# Substitutions in a minibinder against a RelE/ParE family toxin

The target was a type II toxin-antitoxin system RelE/ParE family toxin from a Verrucomicrobiota bacterium, possibly a single domain of it.

Target sequence: MSFVIKKLPLAEQEALDAAIWYEERQPGLGEEFLNEVDRAVQVLSDSALLPRIRFADVRRAPIHRFKFYGVYYIVREDEVWILAIFHGRRHARQLEERREQIT

Starting binder sequence: EEEELERKFMAVARIAELLMKRGDLEKALNLLREARKLAKELAKRNPKFDEEYKEIDKIFKEFAKLVEEKKKEEEKQ

Predicted structure:
């Protein structure tokens, strides 16, 4: 089973913002973060239905090594829509607002 | 504040370089523009950062030209 990956611009910017934050703390860590985000997203092209639904139809995939961040997404037919790259778990309102932008 | 600003400059510049290597041209250019602004602010506060500003300014201008040239090639093809 194969899915087409789509990303909201805000989710892409959040990944970059996080990478910059990690890079400030330790040179090279931002690159490692982006690599792990890419891996987590790429896995969804084959296995988007395996991670559990967290609320409504929003799912969360873990990011290896960066356990406090998650990839939040929804599945529409053969498309995976990346809604956010968020730290922590207190984001339901923002995720719902972004989810509503997608039919 | 200078130390924090310098760390931010170095981080933004390094992530911009990474995006350049990945071919993510528009995002790389946006981060180079931000790094240039940070370097300019650092240089205003302490002249020892004049060289960093000159270097990032040169890189930004050269990369902006490359992005514009690639855009023109794509429009012709």
């Amino acid at each position: 089973m194969s899915f087409v990956i789509k990303k909201l611009p805000l989710a892409e910017q959040e990944a970059l913002d996080a990478a910059i934050w990690y890079e400030e703390r330790q040179p090279g860590l931002g690159e490692e973060f982006l690599n792990e985000v890419d891996r987590a997203v790429q896995v969804l092209s084959d296995s988007a239905l395996l991670p559990r639904i967290r609320f409504a139809d929003v799912r969360r995939a873990p990011i290896h090594r960066f356990k406090f961040y998650g990839v939040y997404y929804i599945v529409r037919e053969d498309e995976v829509w990346i809604l956010a790259i968020f730290h922590g778990r207190r984001h339901a309102r923002q995720l719902e607002e972004r989810r509503e932008q997608i039919t | 504040e200078e130390e924090e600003l310098e760390r931010k400059f170095m981080a933004v510049a390094r992530i911009a370089e990474l995006l350049m290597k990945r071919g993510d041209l528009e995002k790389a250019l946006n981060l180079l523009r931000e790094a240039r602004k940070l370097a300019k602010e650092l240089a205003k506060r302490n002249p020892k950062f004049d060289e960093e500003y000159k270097e990032i300014d040169k890189i930004f201008k050269e990369f902006a030209k490359l992005v514009e040239e690639k855009k023109k090639e794509e429009e012709k093809q």

Every structure and every gain, loss or lack of change described here was estimated by computation, not measured.

Trial 1. The starting binder, serving as the current lead, received Lys8→Arg, Leu18→Val and Glu34→Arg. In its first helix, Lys8 had rested against target Ile20 and Glu24, and Leu18 against target Glu31; Glu34, in the second helix, had no stable partner. The set was predicted to impair binding severely and was dropped. The variant could not be placed reliably on the target, leaving no contacts to explain the loss.

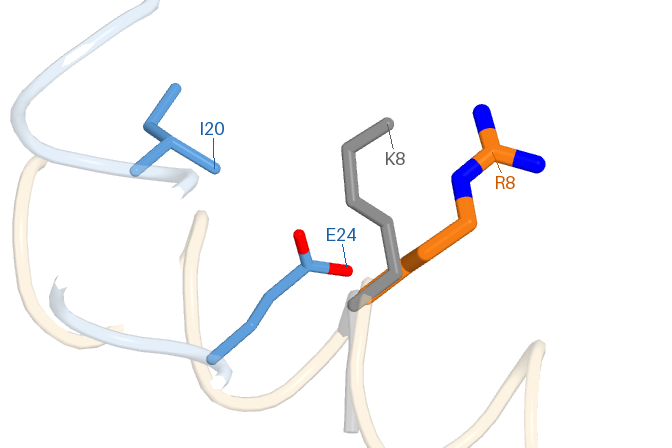
Lys8→Arg overlaid on the earlier design's pose near target Ile20 and Glu24, with the old side chain gray, the new one orange and target residues blue. In every panel, a dashed line is a polar contact in that particular model; the description keeps to bonds found in a majority of the models.

Trial 2. Arg14→Glu, Ile15→Leu and Arg22→Glu were combined. Arg14 had touched target Glu23, and Ile15 had nestled among target Ala19, Ile20, Glu23 and Gly30. Arg22 had formed a hydrogen bond to target Asn35 and a salt bridge to Asp38. The predicted effect was strongly negative. No dependable pose emerged, plausibly because two positive side chains had become negative beside acidic target residues.

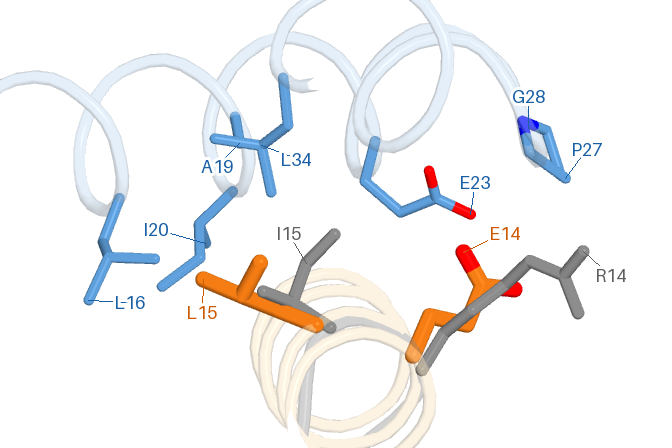
Ile15→Leu and Arg14→Glu overlaid on the earlier pose near target Ala19, Ile20 and Glu23.

Trial 3. Glu4→Lys and Val12→Ser altered a residue that had grazed target Glu24 and one that had sat against target Ile20. The variant came out behind in the prediction. Lys4 found no lasting partner, Ser12 only brushed Ile20, and binder Lys8 lost its contact with Ile20. Poorer nonpolar cover of that isoleucine was a likely cause.

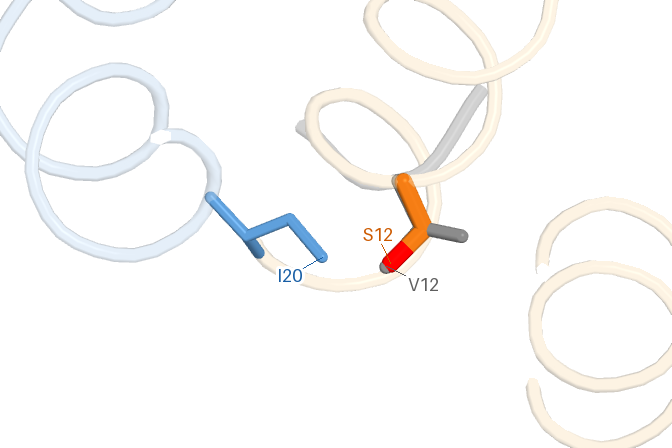
Val12→Ser beside target Ile20.

Trial 4. The substitutions were Glu4→Gly, Arg14→Trp and Lys27→Glu. Glu4 had skimmed target Glu24, and Arg14 had met target Glu23. Lys27, in the second helix, had lain against target Leu16 and formed a salt bridge with Glu12. Together they were predicted to destabilize the complex greatly, and the binding geometry became uncertain. Removing two positive charges facing glutamates may have contributed, as may glycine's poor helix propensity.

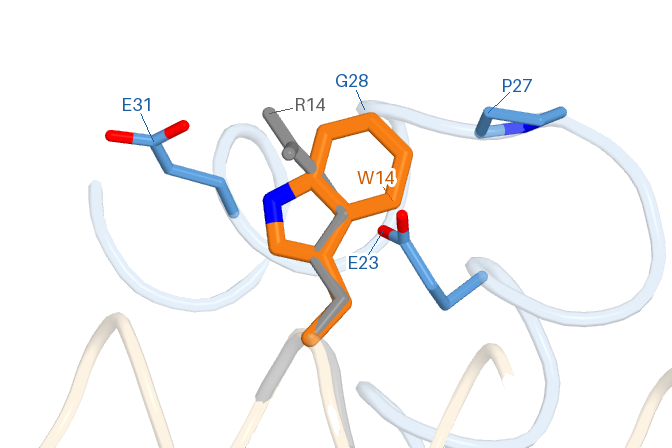
Arg14→Trp overlaid on the earlier pose near target Glu23, Pro27, Gly28 and Glu31.

Trial 5. Arg7→Met was paired with Lys8→Arg. Arg7 had made marginal contact with target Glu24, while Lys8 had touched both Glu24 and Ile20. The predicted effect was neutral, and the current lead was retained. Met7 stayed peripheral, and Arg8 formed a salt bridge with Glu24 but no longer leaned on Ile20. These changes may have offset one another.

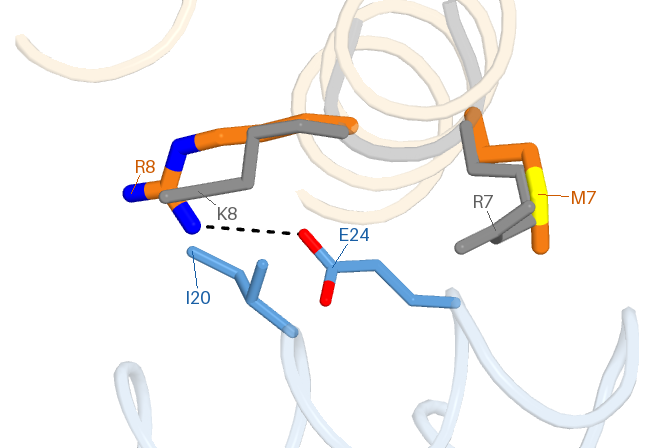
Lys8→Arg and Arg7→Met near target Ile20 and Glu24.

Trial 6. Glu4→His changed a residue at the fringe of target Glu24, and Ile15→Val shortened the side chain lying among target Ala19, Ile20, Glu23 and Gly30. Predicted binding was essentially unchanged, so neither was adopted. His4 remained marginal. Val15 kept Ala19 and Ile20 but no longer reached Glu23 or Gly30, suggesting that the nonpolar pair mattered more.

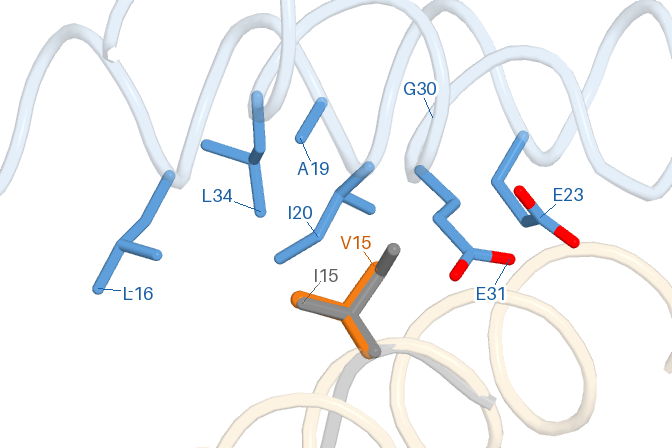
Ile15→Val among target Ala19, Ile20, Glu23 and Gly30.

Trial 7. Arg7→Lys, Ala11→Gly and Lys27→Thr were made together. Arg7 had grazed target Glu24, Ala11 had fitted against target Glu23 and Glu24, and Lys27 had engaged target Glu12 and Leu16. This variant fell far behind in the prediction. Lys7 was still peripheral, Gly11 only skimmed Ile20 and Glu23, and Thr27 made slight contact with Leu16 and no salt bridge. Packing had thinned on both helices, and glycine may also have loosened the first.

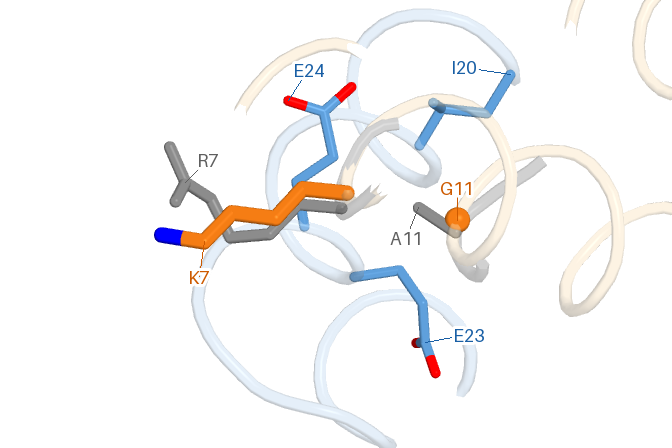
Ala11→Gly and Arg7→Lys near target Ile20, Glu23 and Glu24.

Trial 8. The binder received Ile15→Ala, Leu19→Pro and Lys27→Leu. Ile15 had occupied the patch around target Ala19 and Ile20, Leu19 and Lys27 had both touched target Leu16, and Lys27 had also paired with Glu12. Binding was predicted to be greatly impaired, with no trustworthy arrangement of the chains. Proline probably distorted the first helix, while alanine offered little nonpolar surface.

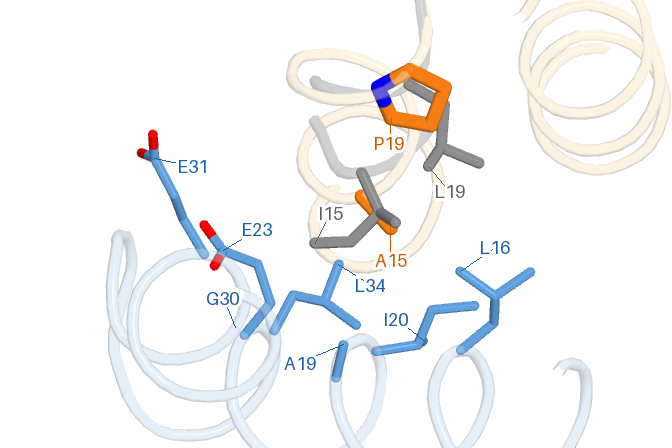
Ile15→Ala and Leu19→Pro overlaid on the earlier pose near target Leu16, Ala19 and Ile20.

Trial 9. Ala11→Val and Arg22→Gln replaced the small residue against target Glu23 and Glu24 and the arginine bonded to target Asn35 and Asp38. A large negative effect was predicted. The pose was unresolved, but valine may have crowded a close approach between helices, and neutral glutamine could not have supplied the salt bridge.

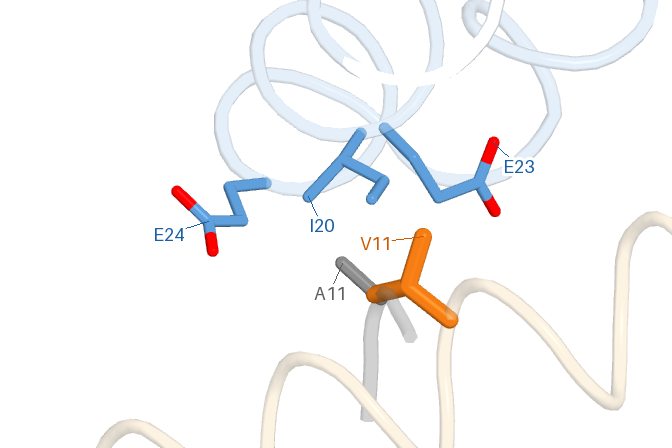
Ala11→Val near target Ile20, Glu23 and Glu24.

Trial 10. Arg14→Leu and Lys27→Ile put nonpolar residues where one basic side chain had met target Glu23 and another had met target Glu12 and Leu16. The pair was predicted to destabilize the complex markedly. No reliable placement was found, possibly reflecting weaker charge complementarity with this acidic face.

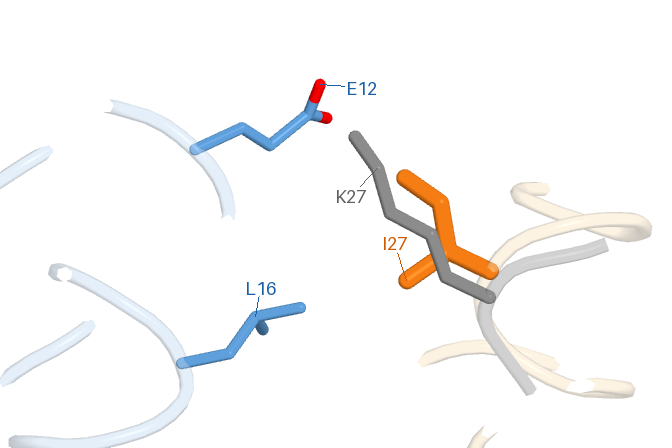
Lys27→Ile beside target Glu12 and Leu16.

Trial 11. Arg7→Ile, Leu19→Lys and Lys27→Glu were tested. Arg7 had brushed target Glu24, Leu19 and Lys27 had shared target Leu16, and Lys27 had bridged to Glu12. In the prediction, the variant came out far behind. Ile7 settled against Glu24 and the other two new residues still touched Leu16, but Glu27 now lay close to the like-charged Glu12. That repulsion, and a charged lysine against a leucine, were plausible penalties.

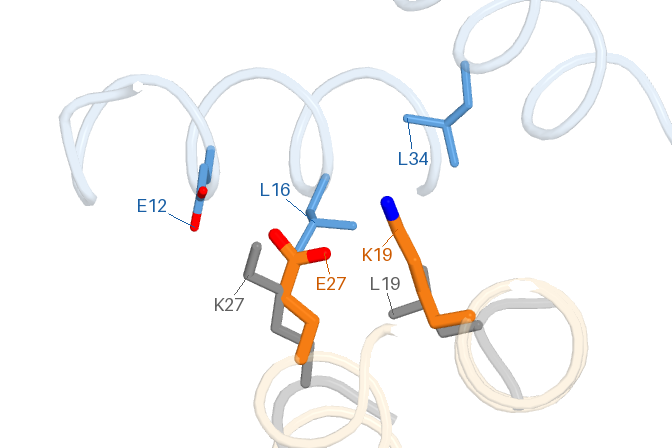
Lys27→Glu and Leu19→Lys near target Glu12, Leu16 and Leu34.

Trial 12. Val12→Ser, Leu19→Thr and Lys27→Val affected the binder's contacts with target Ile20, with Leu16, and with both Leu16 and Glu12, respectively. They were predicted to impair binding heavily. The chains had no well-defined arrangement, perhaps because small hydroxyl-bearing residues now faced both of those exposed hydrophobic side chains.

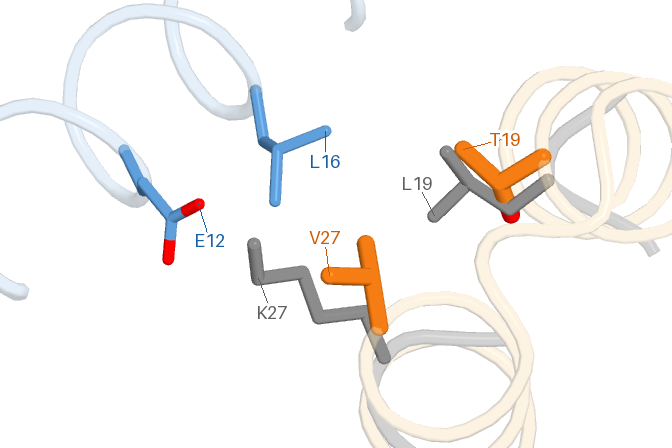
Lys27→Val and Leu19→Thr near target Glu12 and Leu16.

Trial 13. Glu4→Lys was combined with Leu18→Val. Glu4 had been at the edge of target Glu24, and Leu18 had rested on target Glu31. The pair was predicted to improve binding, and this variant became the current lead. Lys4 had no persistent contact and Val18 still met Glu31, so the contacts did not explain the gain. Reversing a negative charge near an acidic surface may have helped, but neither substitution was tested alone, and each had appeared in an unfavorable set (trials 1 and 3).

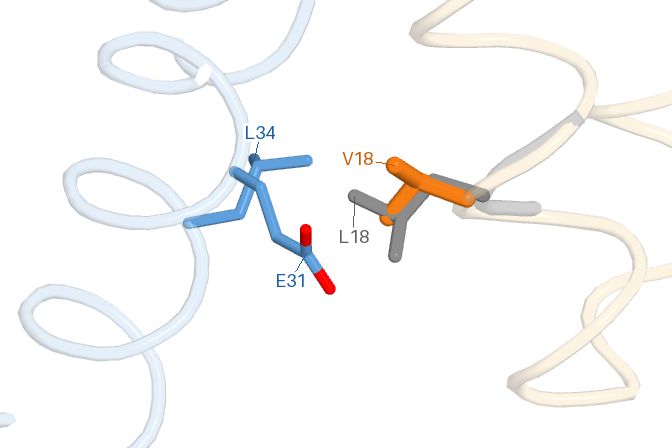
Leu18→Val near target Glu31 and Leu34.

Trial 14. Glu6→Arg, Leu31→Ala and Glu34→Arg were added to the current lead. Neither glutamate had a stable target partner, whereas Leu31, in the second helix, had covered target Ile20. The predicted effect was negative, and the set was discarded. Arg6 stayed unengaged, and Arg34 touched target Leu16 and formed a salt bridge with Asp17, but Ala31 only grazed Leu16. Binder Lys8 lost Ile20, Leu19 lost Leu16, and Lys27 lost its salt bridge and approached target Lys7. Removing the leucine's bulk may have shifted the interface.

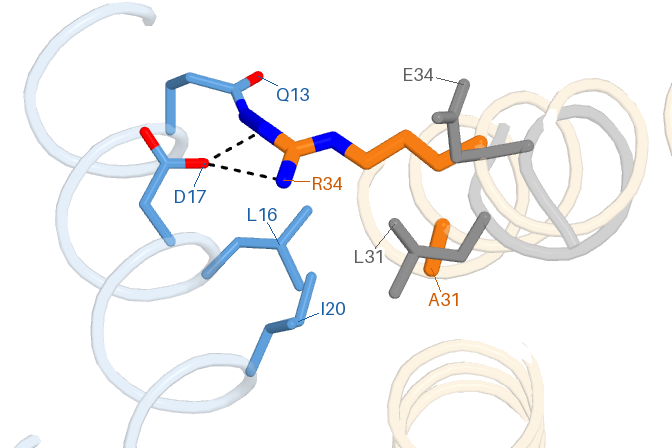
Glu34→Arg and Leu31→Ala near target Gln13, Leu16, Asp17 and Ile20.

Trial 15. The substitutions were Ala11→Arg, Val12→Asn and Lys21→Arg. Ala11 had sat close to target Glu23 and Glu24, Val12 had contacted target Ile20, and Lys21 had skimmed target Glu31. Substantial destabilization of the complex was predicted, without a credible pose. Arginine may have been too large for position 11 despite its complementary charge, and asparagine was a poor chemical match for Ile20.

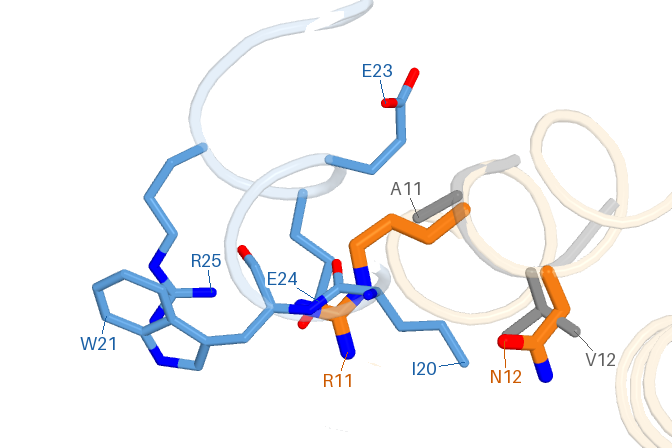
Ala11→Arg and Val12→Asn overlaid on the earlier pose near target Ile20, Glu23 and Glu24.

Trial 16. Glu6→Arg, Lys27→Asn and Glu34→Arg were introduced together. The glutamates had lacked lasting contacts, while Lys27 had touched target Leu16 and paired with Glu12. The variant came out ahead in the prediction and became the current lead. Arg6 remained unengaged, Asn27 kept Leu16 but gave up Glu12, and Arg34 formed a salt bridge with target Asp17. Binder Lys8 exchanged its Ile20 contact for a salt bridge with target Glu24. The new ion pairs may have paid off because Leu31 was retained, unlike in trial 14, although Asn27 also distinguished the two variants. The Glu12 salt bridge was evidently dispensable here.

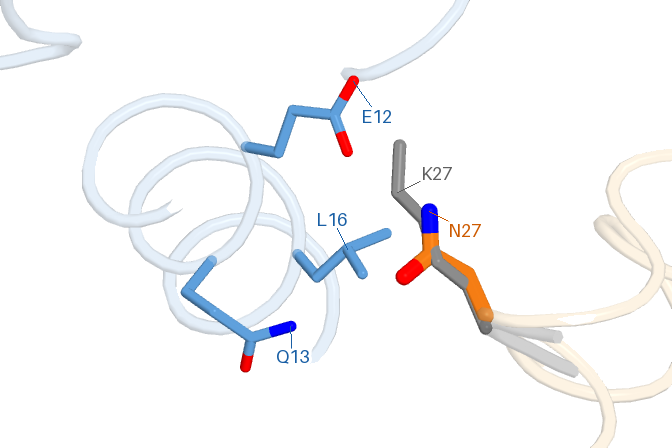
Lys27→Asn near target Glu12, Gln13 and Leu16.

Trial 17. Ile15→Asn and Leu19→Val replaced the binder residues facing the target's Ala19, Ile20, Glu23 and Gly30 patch and its Leu16, respectively. The effect on predicted binding was large and negative. Asn15 touched only Ala19 and Ile20, and Val19 made glancing contact with target Leu16 and Leu34. Binder Leu31 lost Ile20, and binder Asp24 came near the like-charged target Glu12. Valine had kept the same partners at position 15 without penalty, pointing to asparagine's polarity, the shorter reach at position 19, or both.

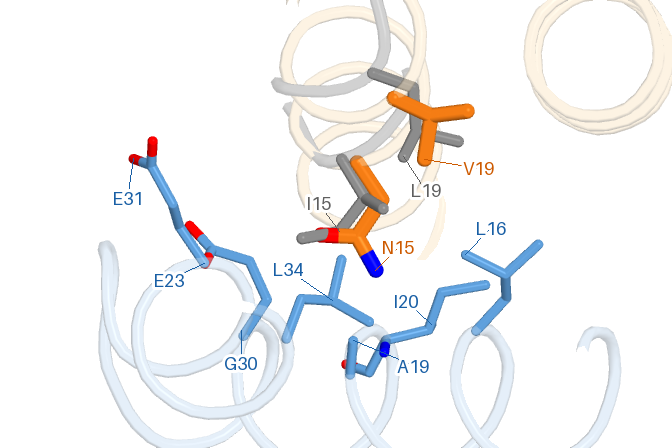
Ile15→Asn and Leu19→Val near target Leu16, Ala19, Ile20 and Leu34.

Trial 18. Lys4→Met and Val12→Ile changed a residue that, in the current lead, had brushed target Glu24 and another that had lain against target Ile20. The variant came out level in the prediction and was not carried forward. Met4 had no lasting contact, and Ile12 maintained the contact with Ile20. Either branched nonpolar residue seemed adequate at position 12.

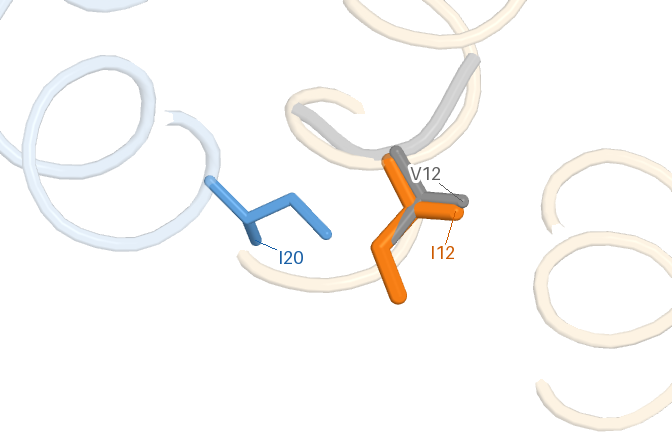
Val12→Ile beside target Ile20.

Trial 19. Ile15→Tyr and Leu19→Ile altered the side chains that had covered the patch around target Ala19 and Ile20 and the neighboring Leu16. They were predicted to impair binding sharply, and the complex could not be modelled with confidence. Tyrosine may have been too bulky for the patch, and isoleucine's different branching may have suited Leu16 poorly.

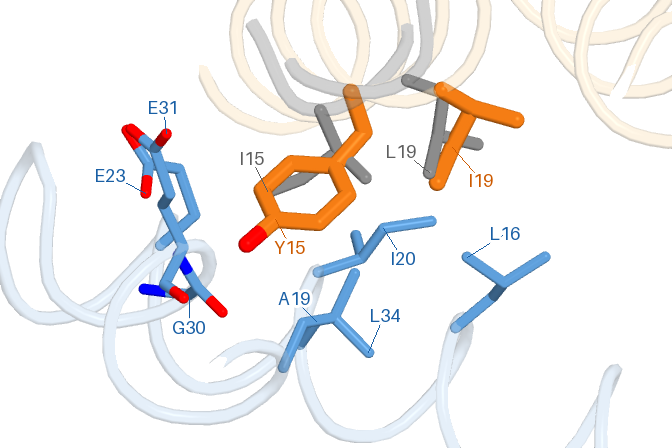
Ile15→Tyr and Leu19→Ile overlaid on the earlier pose near target Leu16, Ala19, Ile20 and Gly30.

The best design overall was that of trial 16, carrying Glu4→Lys, Glu6→Arg, Leu18→Val, Lys27→Asn and Glu34→Arg. It came out far ahead of the starting binder in the prediction, with a confidently modelled interface.

Final binder sequence: EEEKLRRKFMAVARIAEVLMKRGDLENALNLLRRARKLAKELAKRNPKFDEEYKEIDKIFKEFAKLVEEKKKEEEKQ

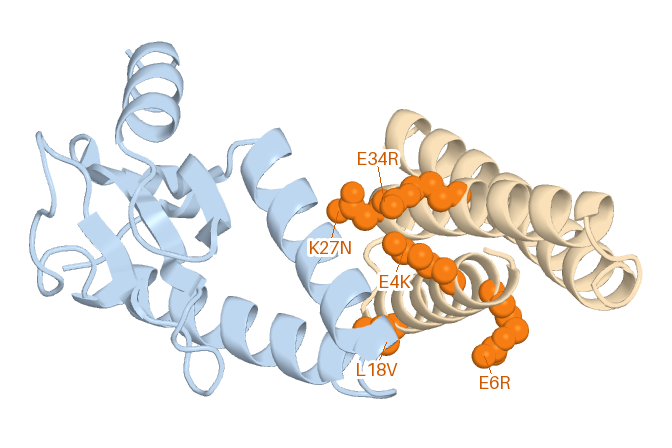
The whole final complex, with the target pale blue, the binder pale orange and side chains that differ from the start as orange spheres.

Against this helical target face, the predictions favored a nonpolar center bordered by positive charge. Binder Val12, Ile15, Leu19 and Leu31 covered target Leu16, Ala19 and Ile20. Isoleucine was tolerated at position 12 and valine at 15, whereas every variant replacing Leu19 or Leu31 fell behind. Alanine was favored at position 11, against target Glu23 and Glu24, and Val18 sufficed against target Glu31.

At the border, the final binder paired Lys8 with target Glu24, Arg14 with Glu31, Arg22 with Asp38 and Arg34 with Asp17. Arg22 also hydrogen-bonded to target Asn35 and touched Leu34. Binder positions 4 and 7 appeared permissive. Position 27 accepted lysine or asparagine against target Leu16, while its other replacements occurred only in unfavorable sets.

The predictions argued against polar or much smaller residues in the center, a bulky ring at position 15, glycine or proline in the first helix, loss of Arg14 or Arg22, and acidic side chains facing the target's carboxylates. Because substitutions were always tested in combination, these preferences remained inferences.